# Reading an antibody interface with Csx16

Our target was the CRISPR-associated protein Csx16, from Pseudomonadota.

Target sequence: MTTWFVSRHIGAIEWIKQQPIHIDRFVEHLNVANIQADDIVIGTLPIHLAAEVCQKGAKFYFLSVNVARYQRGTELTCEQLVEQGCSLQPFYIEKL

Starting antibody Fv: VH: EVQLVQSGAEVKKPGASVKVSCKASGYTFTSPPMHWVRQAPGQGLEWIGYIGLDSGLTTYARKFQGRVTMTADTSTSTVYMELSSLRSEDTAVYYCARASPPGIGSFDYWGQGTLVTVSS VL: DVQVTQSPSSLSASVGDRVTITCRSSQSLDQGNAIEFFSWYLHKPGKAPQLLIYEISSRASGVPDRFSGSGSGTDFTLTISSLQPEDFATYYCQQYYGNGFTFGQGTKVEIK

Modelled complex:
């Protein structure tokens, strides 16, 4: 079983490394062909890729951040993500 | 067949230190983080902290900051917790607990517990 | 610091009874900044704790379906739909929030 963290955001990478969560692979972009059943995928994905992850039998956790500050085009530091809010939520996503 | 086997019971005097070991078996080198939890007599469970086995990153509960040190030896799959400046209220059963791979934020396998008694 | 208050502290029940144990967190999990990881454990004297429920409502492997978890916001519940003799134990809830882990005080369940 492989645990993937998908982000190109440096602050998010630093934030996840400070959580009690083991990460096997850090990638900026997910190649969904590498995902196996029972893998864990954490981070941000386009919805169609998240649906493919779930279709393969892997578990998806969405990383969300405070959108208002993120929308200003400024990369947030780990301290700012902790202060301003960051969450992991499990999702199951299915294409109809 | 995941097993966490802890070192034996310890009796210590106030002001001393104790180092408890936890040997893991039955799962791979890319092991999940190891946590430590204690239970004093007549009390509930209390989280102490964790160590990441791949990163060496440690985080300790505020109550234990400055008194606890967690280390790991990946060649023997063994995690250690050292608690210093012991007091009578540190008398407890100490557990190592594996972070659950299928569920973030939970502990799926626990060691058998190590009784640490602090008495004058 | 997050505090988790568990109730009741103890209860007595008969085999076959429906038992409900609640935990209340000082920190809401429904706000967009919360991590919604809440777990339940069973603990018998002389034994290691056993994971029952993770992520609020997911049963751990090998846990009977009479155990269920639910909740949102600050309020979380473990339900045992039909109490069995082997369910006599102390139950703990546990919250992961931020970088910290907090256990409830425990609920001792005694069989009449």
């Amino acid at each position: 079983m492989t645990t993937w963290f998908v982000s190109r955001h440096i602050g998010a990478i630093e934030w996840i490394k400070q959580q009690p969560i083991h990460i096997d692979r850090f990638v900026e972009h997910l190649n969904v062909a590498n995902i196996q059943a029972d893998d864990i995928v954490i981070g941000t994905l386009p919805i169609h890729l998240a649906a493919e992850v779930c279709q393969k039998g892997a578990k998806f956790y969405f990383l969300s951040v405070n959108v208002a500050r993120y929308q200003r085009g400024t990369e947030l530091t780990c301290e700012q993500l902790v202060e301003q809010g960051c969450s992991l939520q499990p999702f199951y996503i299915e294409k109809l | 067949e995941v097993q966490l086997v802890q070192s034996g019971a310890e009796v210590k005097k106030p002001g001393a230190s104790v180092k408890v070991s936890c040997k893991a078996s039955g799962y791979t080198f890319t092991s999940p983080p190891m946590h430590w939890v204690r239970q004093a007599p007549g009390q509930g469970l209390e989280w102490i902290g964790y160590i990441g086995l791949d990163s060496g990153l440690t985080t300790y509960a505020r109550k234990f900051q400055g008194r606890v040190t967690m280390t790991a030896d990946t060649s023997t799959s063994t995690v250690y917790m050292e608690l210093s400046s012991l007091r009578s209220e540190d008398t407890a059963v100490y557990y190592c607990a594996r972070a659950s791979p299928p569920g973030i934020g939970s502990f799926d396998y626990w060691g058998q517990g190590t009784l640490v008694t602090v008495s004058s | 610091d997050v505090q988790v208050t568990q109730s009741p502290s103890s209860l007595s029940a008969s085999v076959g009874d429906r038992v409900t144990i609640t935990c209340r967190s000082s920190q809401s999990l429904d706000q967009g900044n919360a991590i919604e990881f809440f777990s339940w454990y069973l603990h018998k004297p002389g034994k290691a704790p056993q994971l029952l429920i993770y992520e609020i409502s997911s049963r751990a492997s090998g846990v009977p379906d009479r155990f269920s978890g639910s909740g949102s916001g600050t309020d979380f519940t473990l339900t045992i739909s039909s109490l069995q003799p082997e369910d006599f134990a102390t139950y703990y809830c546990q919250q992961y929030y931020g970088n910290g882990f907090t256990f409830g005080q425990g609920t001792k369940v005694e069989i009449k």

Every structure and every shift in binding here came from computation, and none was checked by experiment.

## The heavy-chain loops

We began with heavy-chain P32→H, numbering sequentially along each chain. This CDR-H1 proline only grazed target H22. The mutant was expected to bind more tightly than the start and became our reference, the best design so far, on which further substitutions were built. The histidine made no lasting target contact, so any benefit was probably indirect.

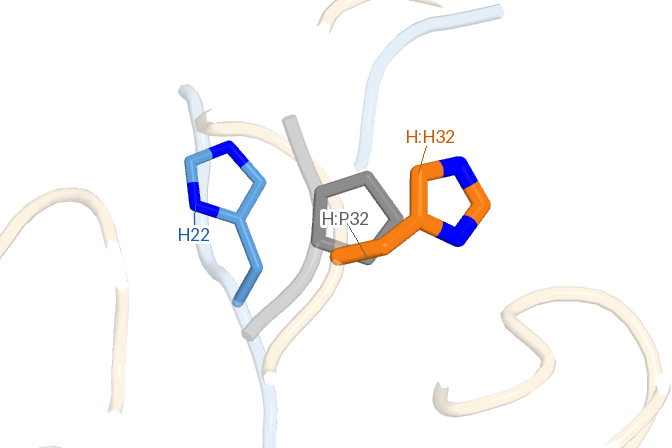
Heavy-chain P32→H near target H22, with the old side chain gray, the new one orange and the target blue. The close-ups each come from a single predicted structure, whose polar contacts are dashed; a bond that most other predictions lack is treated as absent in the text.

Next came heavy-chain G52→L, at a CDR-H2 glycine with no stable hold on the target. Put simply, the antibody was predicted to stick more tightly, and this mutant became the reference. The leucine lay against target Q18 and P20, presumably filling space that glycine had left empty.

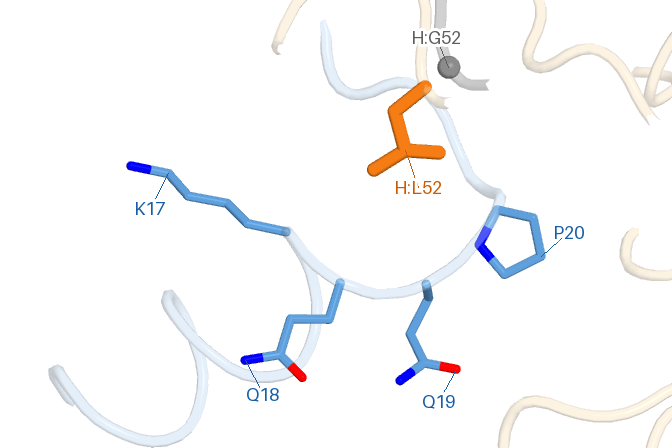
Heavy-chain G52→L beside target K17 through P20.

Heavy-chain S31→H and G103→W came together. The serine had rested against target H22, and the glycine had brushed target Y61. A note on this pair: predicted binding fell sharply. The antibody shifted, with the histidine hydrogen-bonding to the backbone of target M1 and the tryptophan meeting target I21, Y61 and L88. Contacts with target Q18 and P20 were lost, so the added bulk may have displaced a better arrangement.

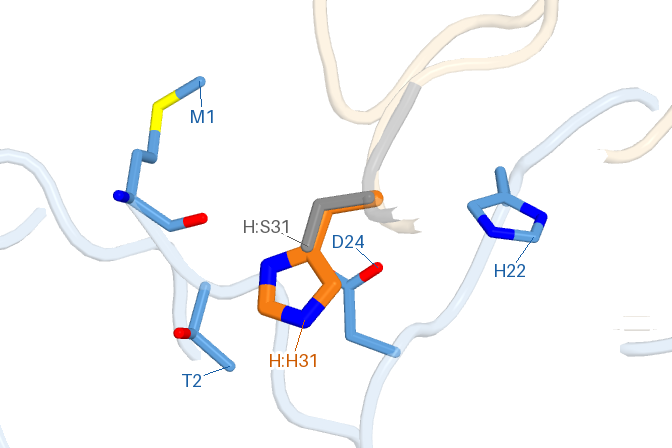
Heavy-chain S31→H near target M1, T2, H22 and D24, with the old binder laid onto the new pose.

Heavy-chain I104→M replaced a CDR-H3 side chain nestled against target I21 and Y61. In the model, the change seemed to hurt badly. No reliable bound arrangement emerged; perhaps methionine was too flexible for this hydrophobic patch.

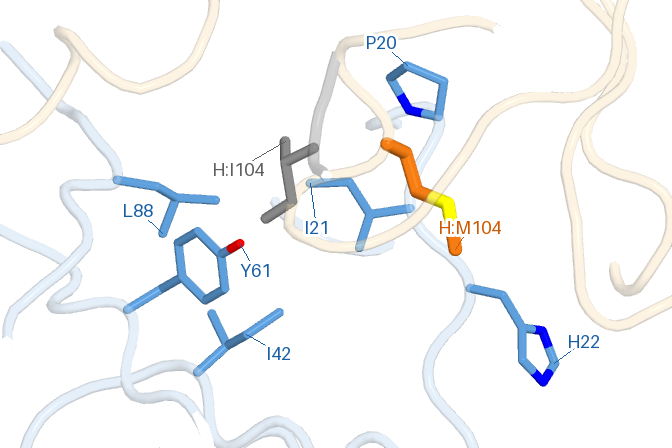
Heavy-chain I104→M, laid onto the earlier pose near target I21 and Y61.

## Around target P20 and I21

Light-chain F101→S removed a CDR-L3 ring that leaned on target P20. Computed binding strength seemed lower than for the reference. Serine kept no dependable contact, and light-chain N99 lost its hydrogen bond to target Q19, suggesting that the ring had also supported its own loop.

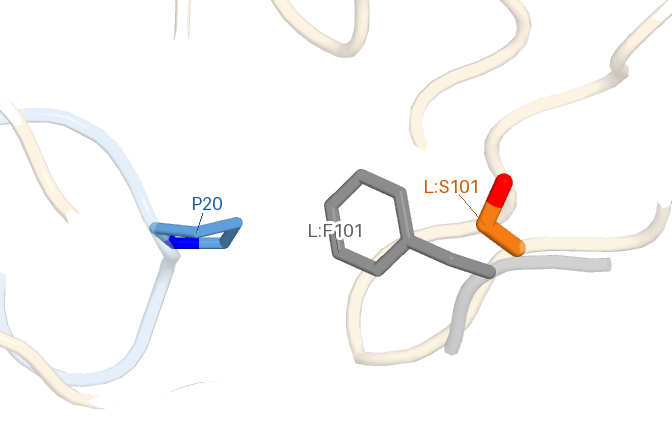
Light-chain F101→S beside target P20.

Heavy-chain P33→F changed another residue resting on target P20. This mutant was expected to bind far less tightly than the reference. It could not be placed on the target with confidence, possibly because a compact proline's space could not hold a phenyl ring.

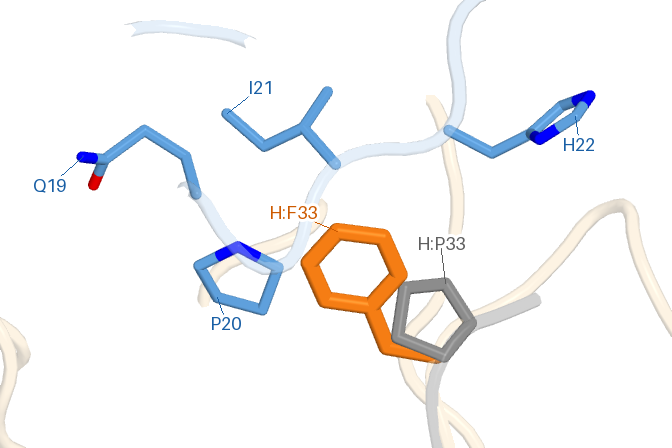
Heavy-chain P33→F, laid onto the earlier pose near target Q19 through H22.

Heavy-chain T30→S was paired with heavy-chain I104→V. The threonine's backbone had hydrogen-bonded to target H22, while the isoleucine touched target I21 and Y61. In short, the modelled antibody stuck less tightly. Both new residues kept those partners, so the contacts did not explain the loss.

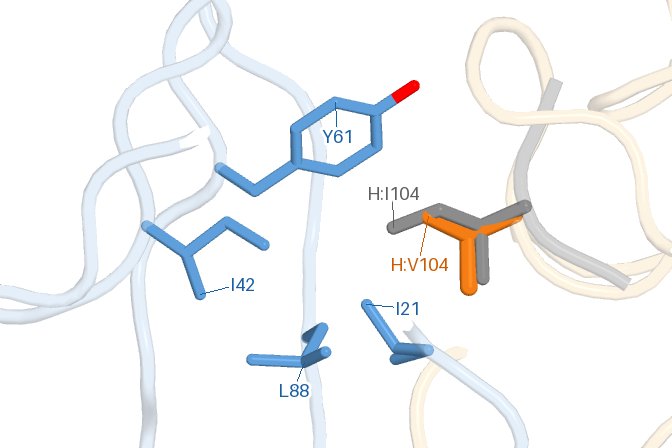
Heavy-chain I104→V among target I21, I42, Y61 and L88.

Then came heavy-chain G103→A with light-chain F101→W, where the glycine had skimmed target Y61 and the phenylalanine had covered target P20. The note here: predicted binding went well down. Alanine made no steady contact. Tryptophan still met target P20, but light-chain Y96 and N99 lost their hydrogen bonds to target Q19. The larger ring may have disturbed its neighbors, though either substitution could have been responsible.

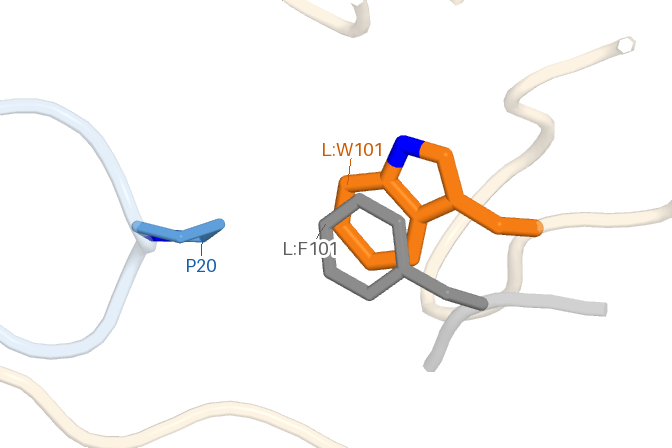
Light-chain F101→W beside target P20.

Heavy-chain A99→V enlarged a residue just within reach of target P20. The change seemed to hurt predicted binding. Valine touched that proline no more firmly, and light-chain E36 gained contact with target L88, neither of which accounted for the decline.

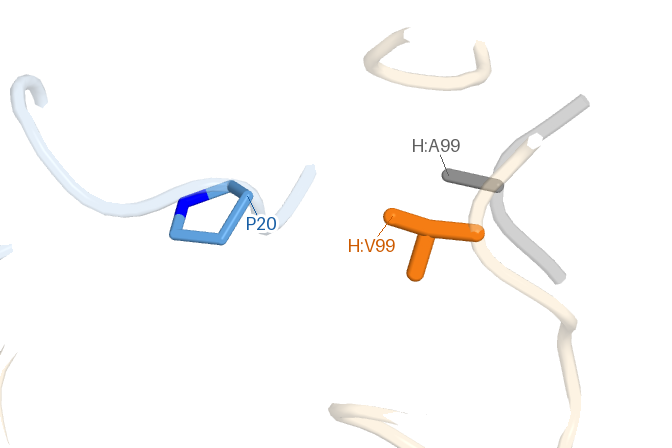
Heavy-chain A99→V near target P20.

Light-chain F37→T and Y96→H altered two aromatic positions. The phenylalanine had lain against target Y61 and L88; the tyrosine had hydrogen-bonded to target Q19 and touched target P20. Computed binding strength seemed far below the reference's. There was no trustworthy pose to inspect, but shrinking both side chains plausibly removed too much packing surface.

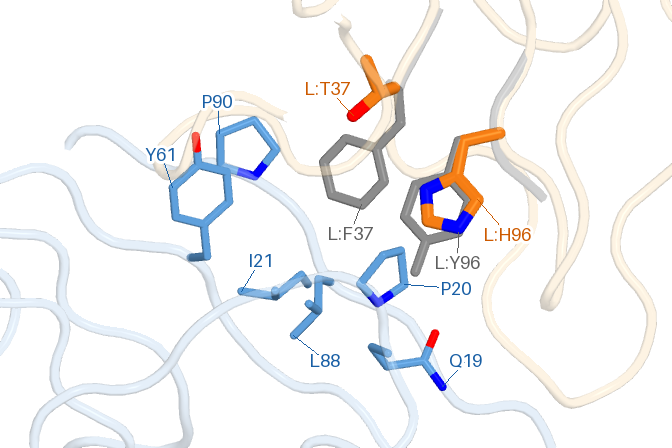
Light-chain F37→T and Y96→H, laid onto the earlier pose near target Q19, P20, Y61 and L88.

## Along target K17 to P20

Heavy-chain L52→Y replaced the leucine lying on target Q18 and P20. This mutant was expected to bind much less tightly than the reference. No convincing complex formed in the model, and a likely reading was that the space beside the target's backbone was too small for tyrosine.

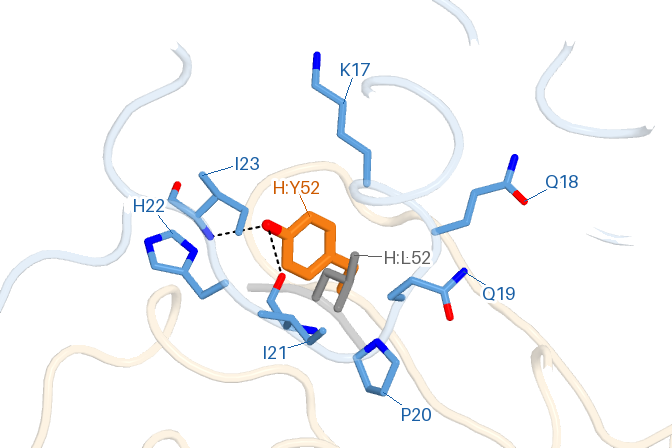
Heavy-chain L52→Y beside target K17 through I23.

Heavy-chain L52→N changed the same leucine, together with light-chain E36→N, whose glutamate had touched target P90. Put simply, the antibody was predicted to stick more tightly, and both substitutions entered the reference. Heavy-chain N52 hydrogen-bonded to the backbone of target K17 and Q19. Light-chain N36 made no lasting contact, while light-chain I35 gained one with target L88. A small amide probably suited that exposed backbone, although neither substitution was tested alone.

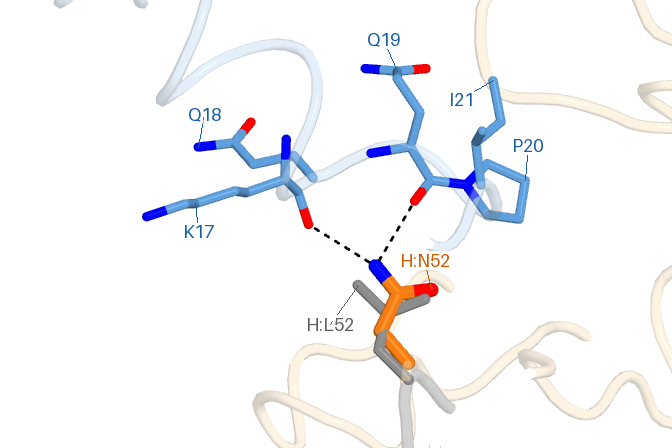
Heavy-chain L52→N beside target K17 through I21.

Heavy-chain Y50→W exchanged a tyrosine that hydrogen-bonded to the backbone of target Q18 and pressed against target Q19 and P20. A note on this one: computed binding went down. Tryptophan touched all three residues but made no such bond, and heavy-chain N52 lost its backbone bonds too. Extra surface apparently could not replace that polar network.

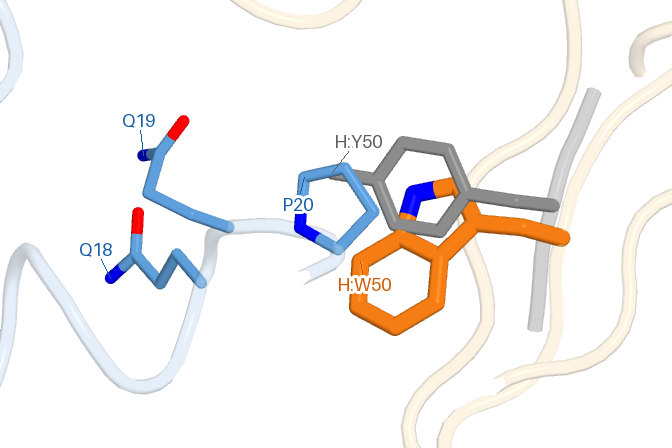
Heavy-chain Y50→W beside target Q18, Q19 and P20.

Light-chain F101→M took us back to the ring on target P20. The change seemed to do substantial harm to predicted binding. Methionine only grazed the proline, consistent with a preference for a flat phenyl face there. Why the drop exceeded serine's was unclear.

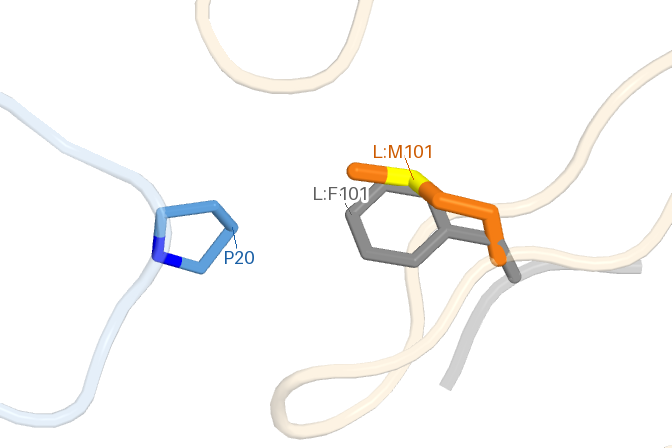
Light-chain F101→M beside target P20.

Light-chain Y96→A trimmed the tyrosine that bonded to target Q19 and flanked target P20. Modelled binding strength seemed lower than for the reference. Alanine held neither partner, and heavy-chain contacts with target K17, P20 and H22 also slipped. New contacts elsewhere, with target I40 and C86, evidently did not compensate, suggesting that the tyrosine helped seat both chains.

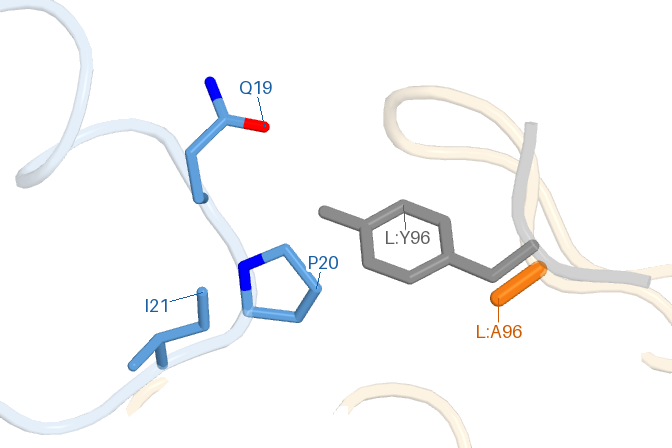
Light-chain Y96→A near target Q19, P20 and I21.

## CDR-H3 and CDR-L1

Heavy-chain I104→F revisited the isoleucine against target I21 and Y61. This mutant was expected to bind about as well as the reference, which stayed unchanged. Phenylalanine kept both partners and also reached target I40 and I42. The patch seemed to accept a larger, fairly rigid hydrophobic group without rewarding it.

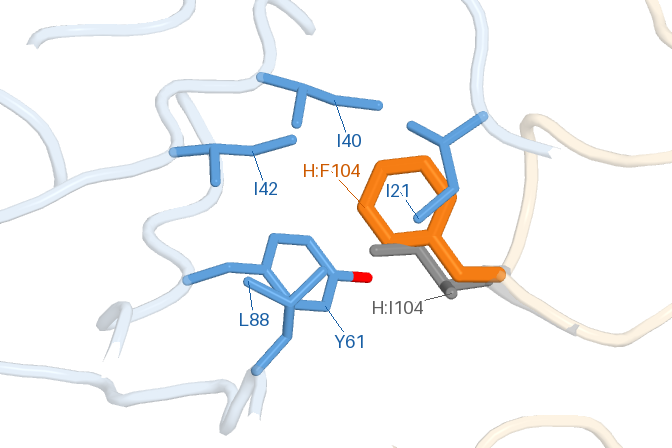
Heavy-chain I104→F among target I21, I40, I42, Y61 and L88.

Heavy-chain P101→D came with light-chain N33→V. The proline had rested on target M1, and the asparagine had lightly brushed target N66 and Q84 through S87. In plain terms, the modelled antibody stuck far less tightly. Aspartate still met target M1 and valine skimmed target C86 and S87, but light-chain I35 lost its backbone hydrogen bond to target C86. Either loop may have been unsettled.

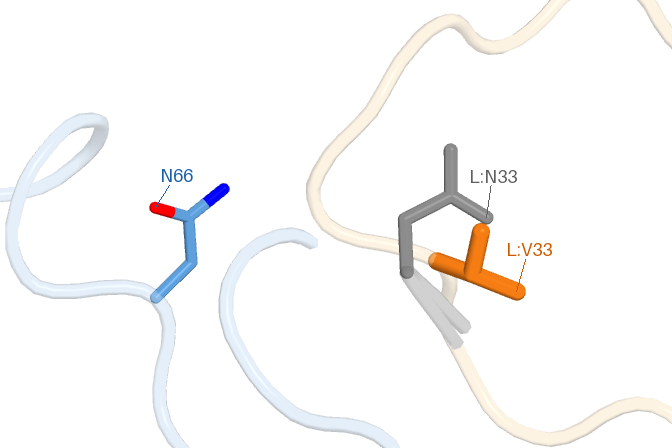
Light-chain N33→V near target N66.

Heavy-chain F107→M changed a residue with no regular target contact. The note here: predicted binding stayed put, and so did the reference. Methionine likewise made no stable contact. Light-chain I35 lost its hold on target W15, C86 and L88, so the contacts left the even result unexplained.

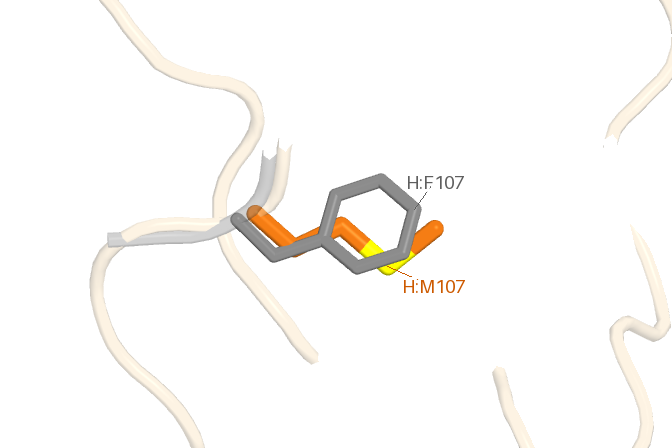
Heavy-chain F107→M, with no target residue close enough to draw.

## The whole interface

The best design overall was the mutant that introduced heavy-chain L52→N and light-chain E36→N. Relative to the start, it carried heavy-chain P32→H and G52→N plus light-chain E36→N. Its predicted binding was far better than the start's, with moderate confidence in the modelled interface.

Final sequence: VH: EVQLVQSGAEVKKPGASVKVSCKASGYTFTSHPMHWVRQAPGQGLEWIGYINLDSGLTTYARKFQGRVTMTADTSTSTVYMELSSLRSEDTAVYYCARASPPGIGSFDYWGQGTLVTVSS VL: DVQVTQSPSSLSASVGDRVTITCRSSQSLDQGNAINFFSWYLHKPGKAPQLLIYEISSRASGVPDRFSGSGSGTDFTLTISSLQPEDFATYYCQQYYGNGFTFGQGTKVEIK

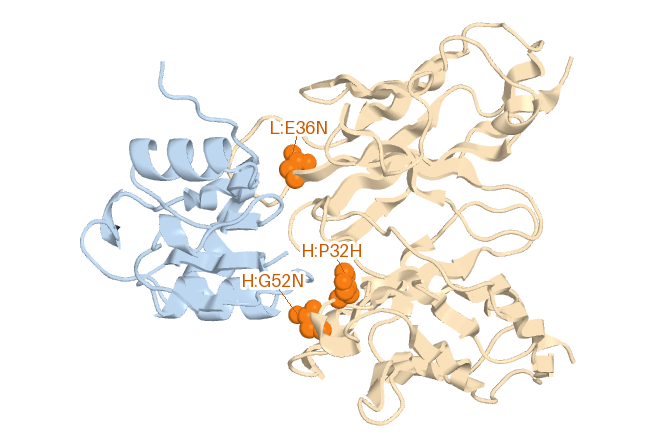
The final complex, with the target pale blue, the antibody pale orange and side chains that differ from the start as orange spheres.

So what did Csx16 want from a binder? The predictions favored a close-fitting set of rings around target P20: heavy-chain P33, H35 and Y50, with light-chain Y96 and F101. Along the backbone of target K17 to Q19, they favored hydrogen-bonding side chains, namely tyrosine at heavy-chain 50 and a modestly sized asparagine at heavy-chain 52. Histidine was preferred to proline at heavy-chain 32, despite making no steady contact.

Around target I21, Y61 and L88, the favored designs offered firm hydrophobic surfaces, with isoleucine or phenylalanine at heavy-chain 104 and phenylalanine at light-chain 37. The final model also paired light-chain E55 with target K59 in a salt bridge and heavy-chain D54 with target H22 in a hydrogen bond, though neither position was varied.

The predictions argued against large aromatics at heavy-chain 33 and 52, tryptophan at heavy-chain 50, methionine at heavy-chain 104, and removing the rings at light-chain 96 and 101. Replacing heavy-chain G103 also looked risky, although it was only tried alongside other substitutions. Overall, they favored side chains that fitted the available space and preserved their neighbors' hydrogen bonds.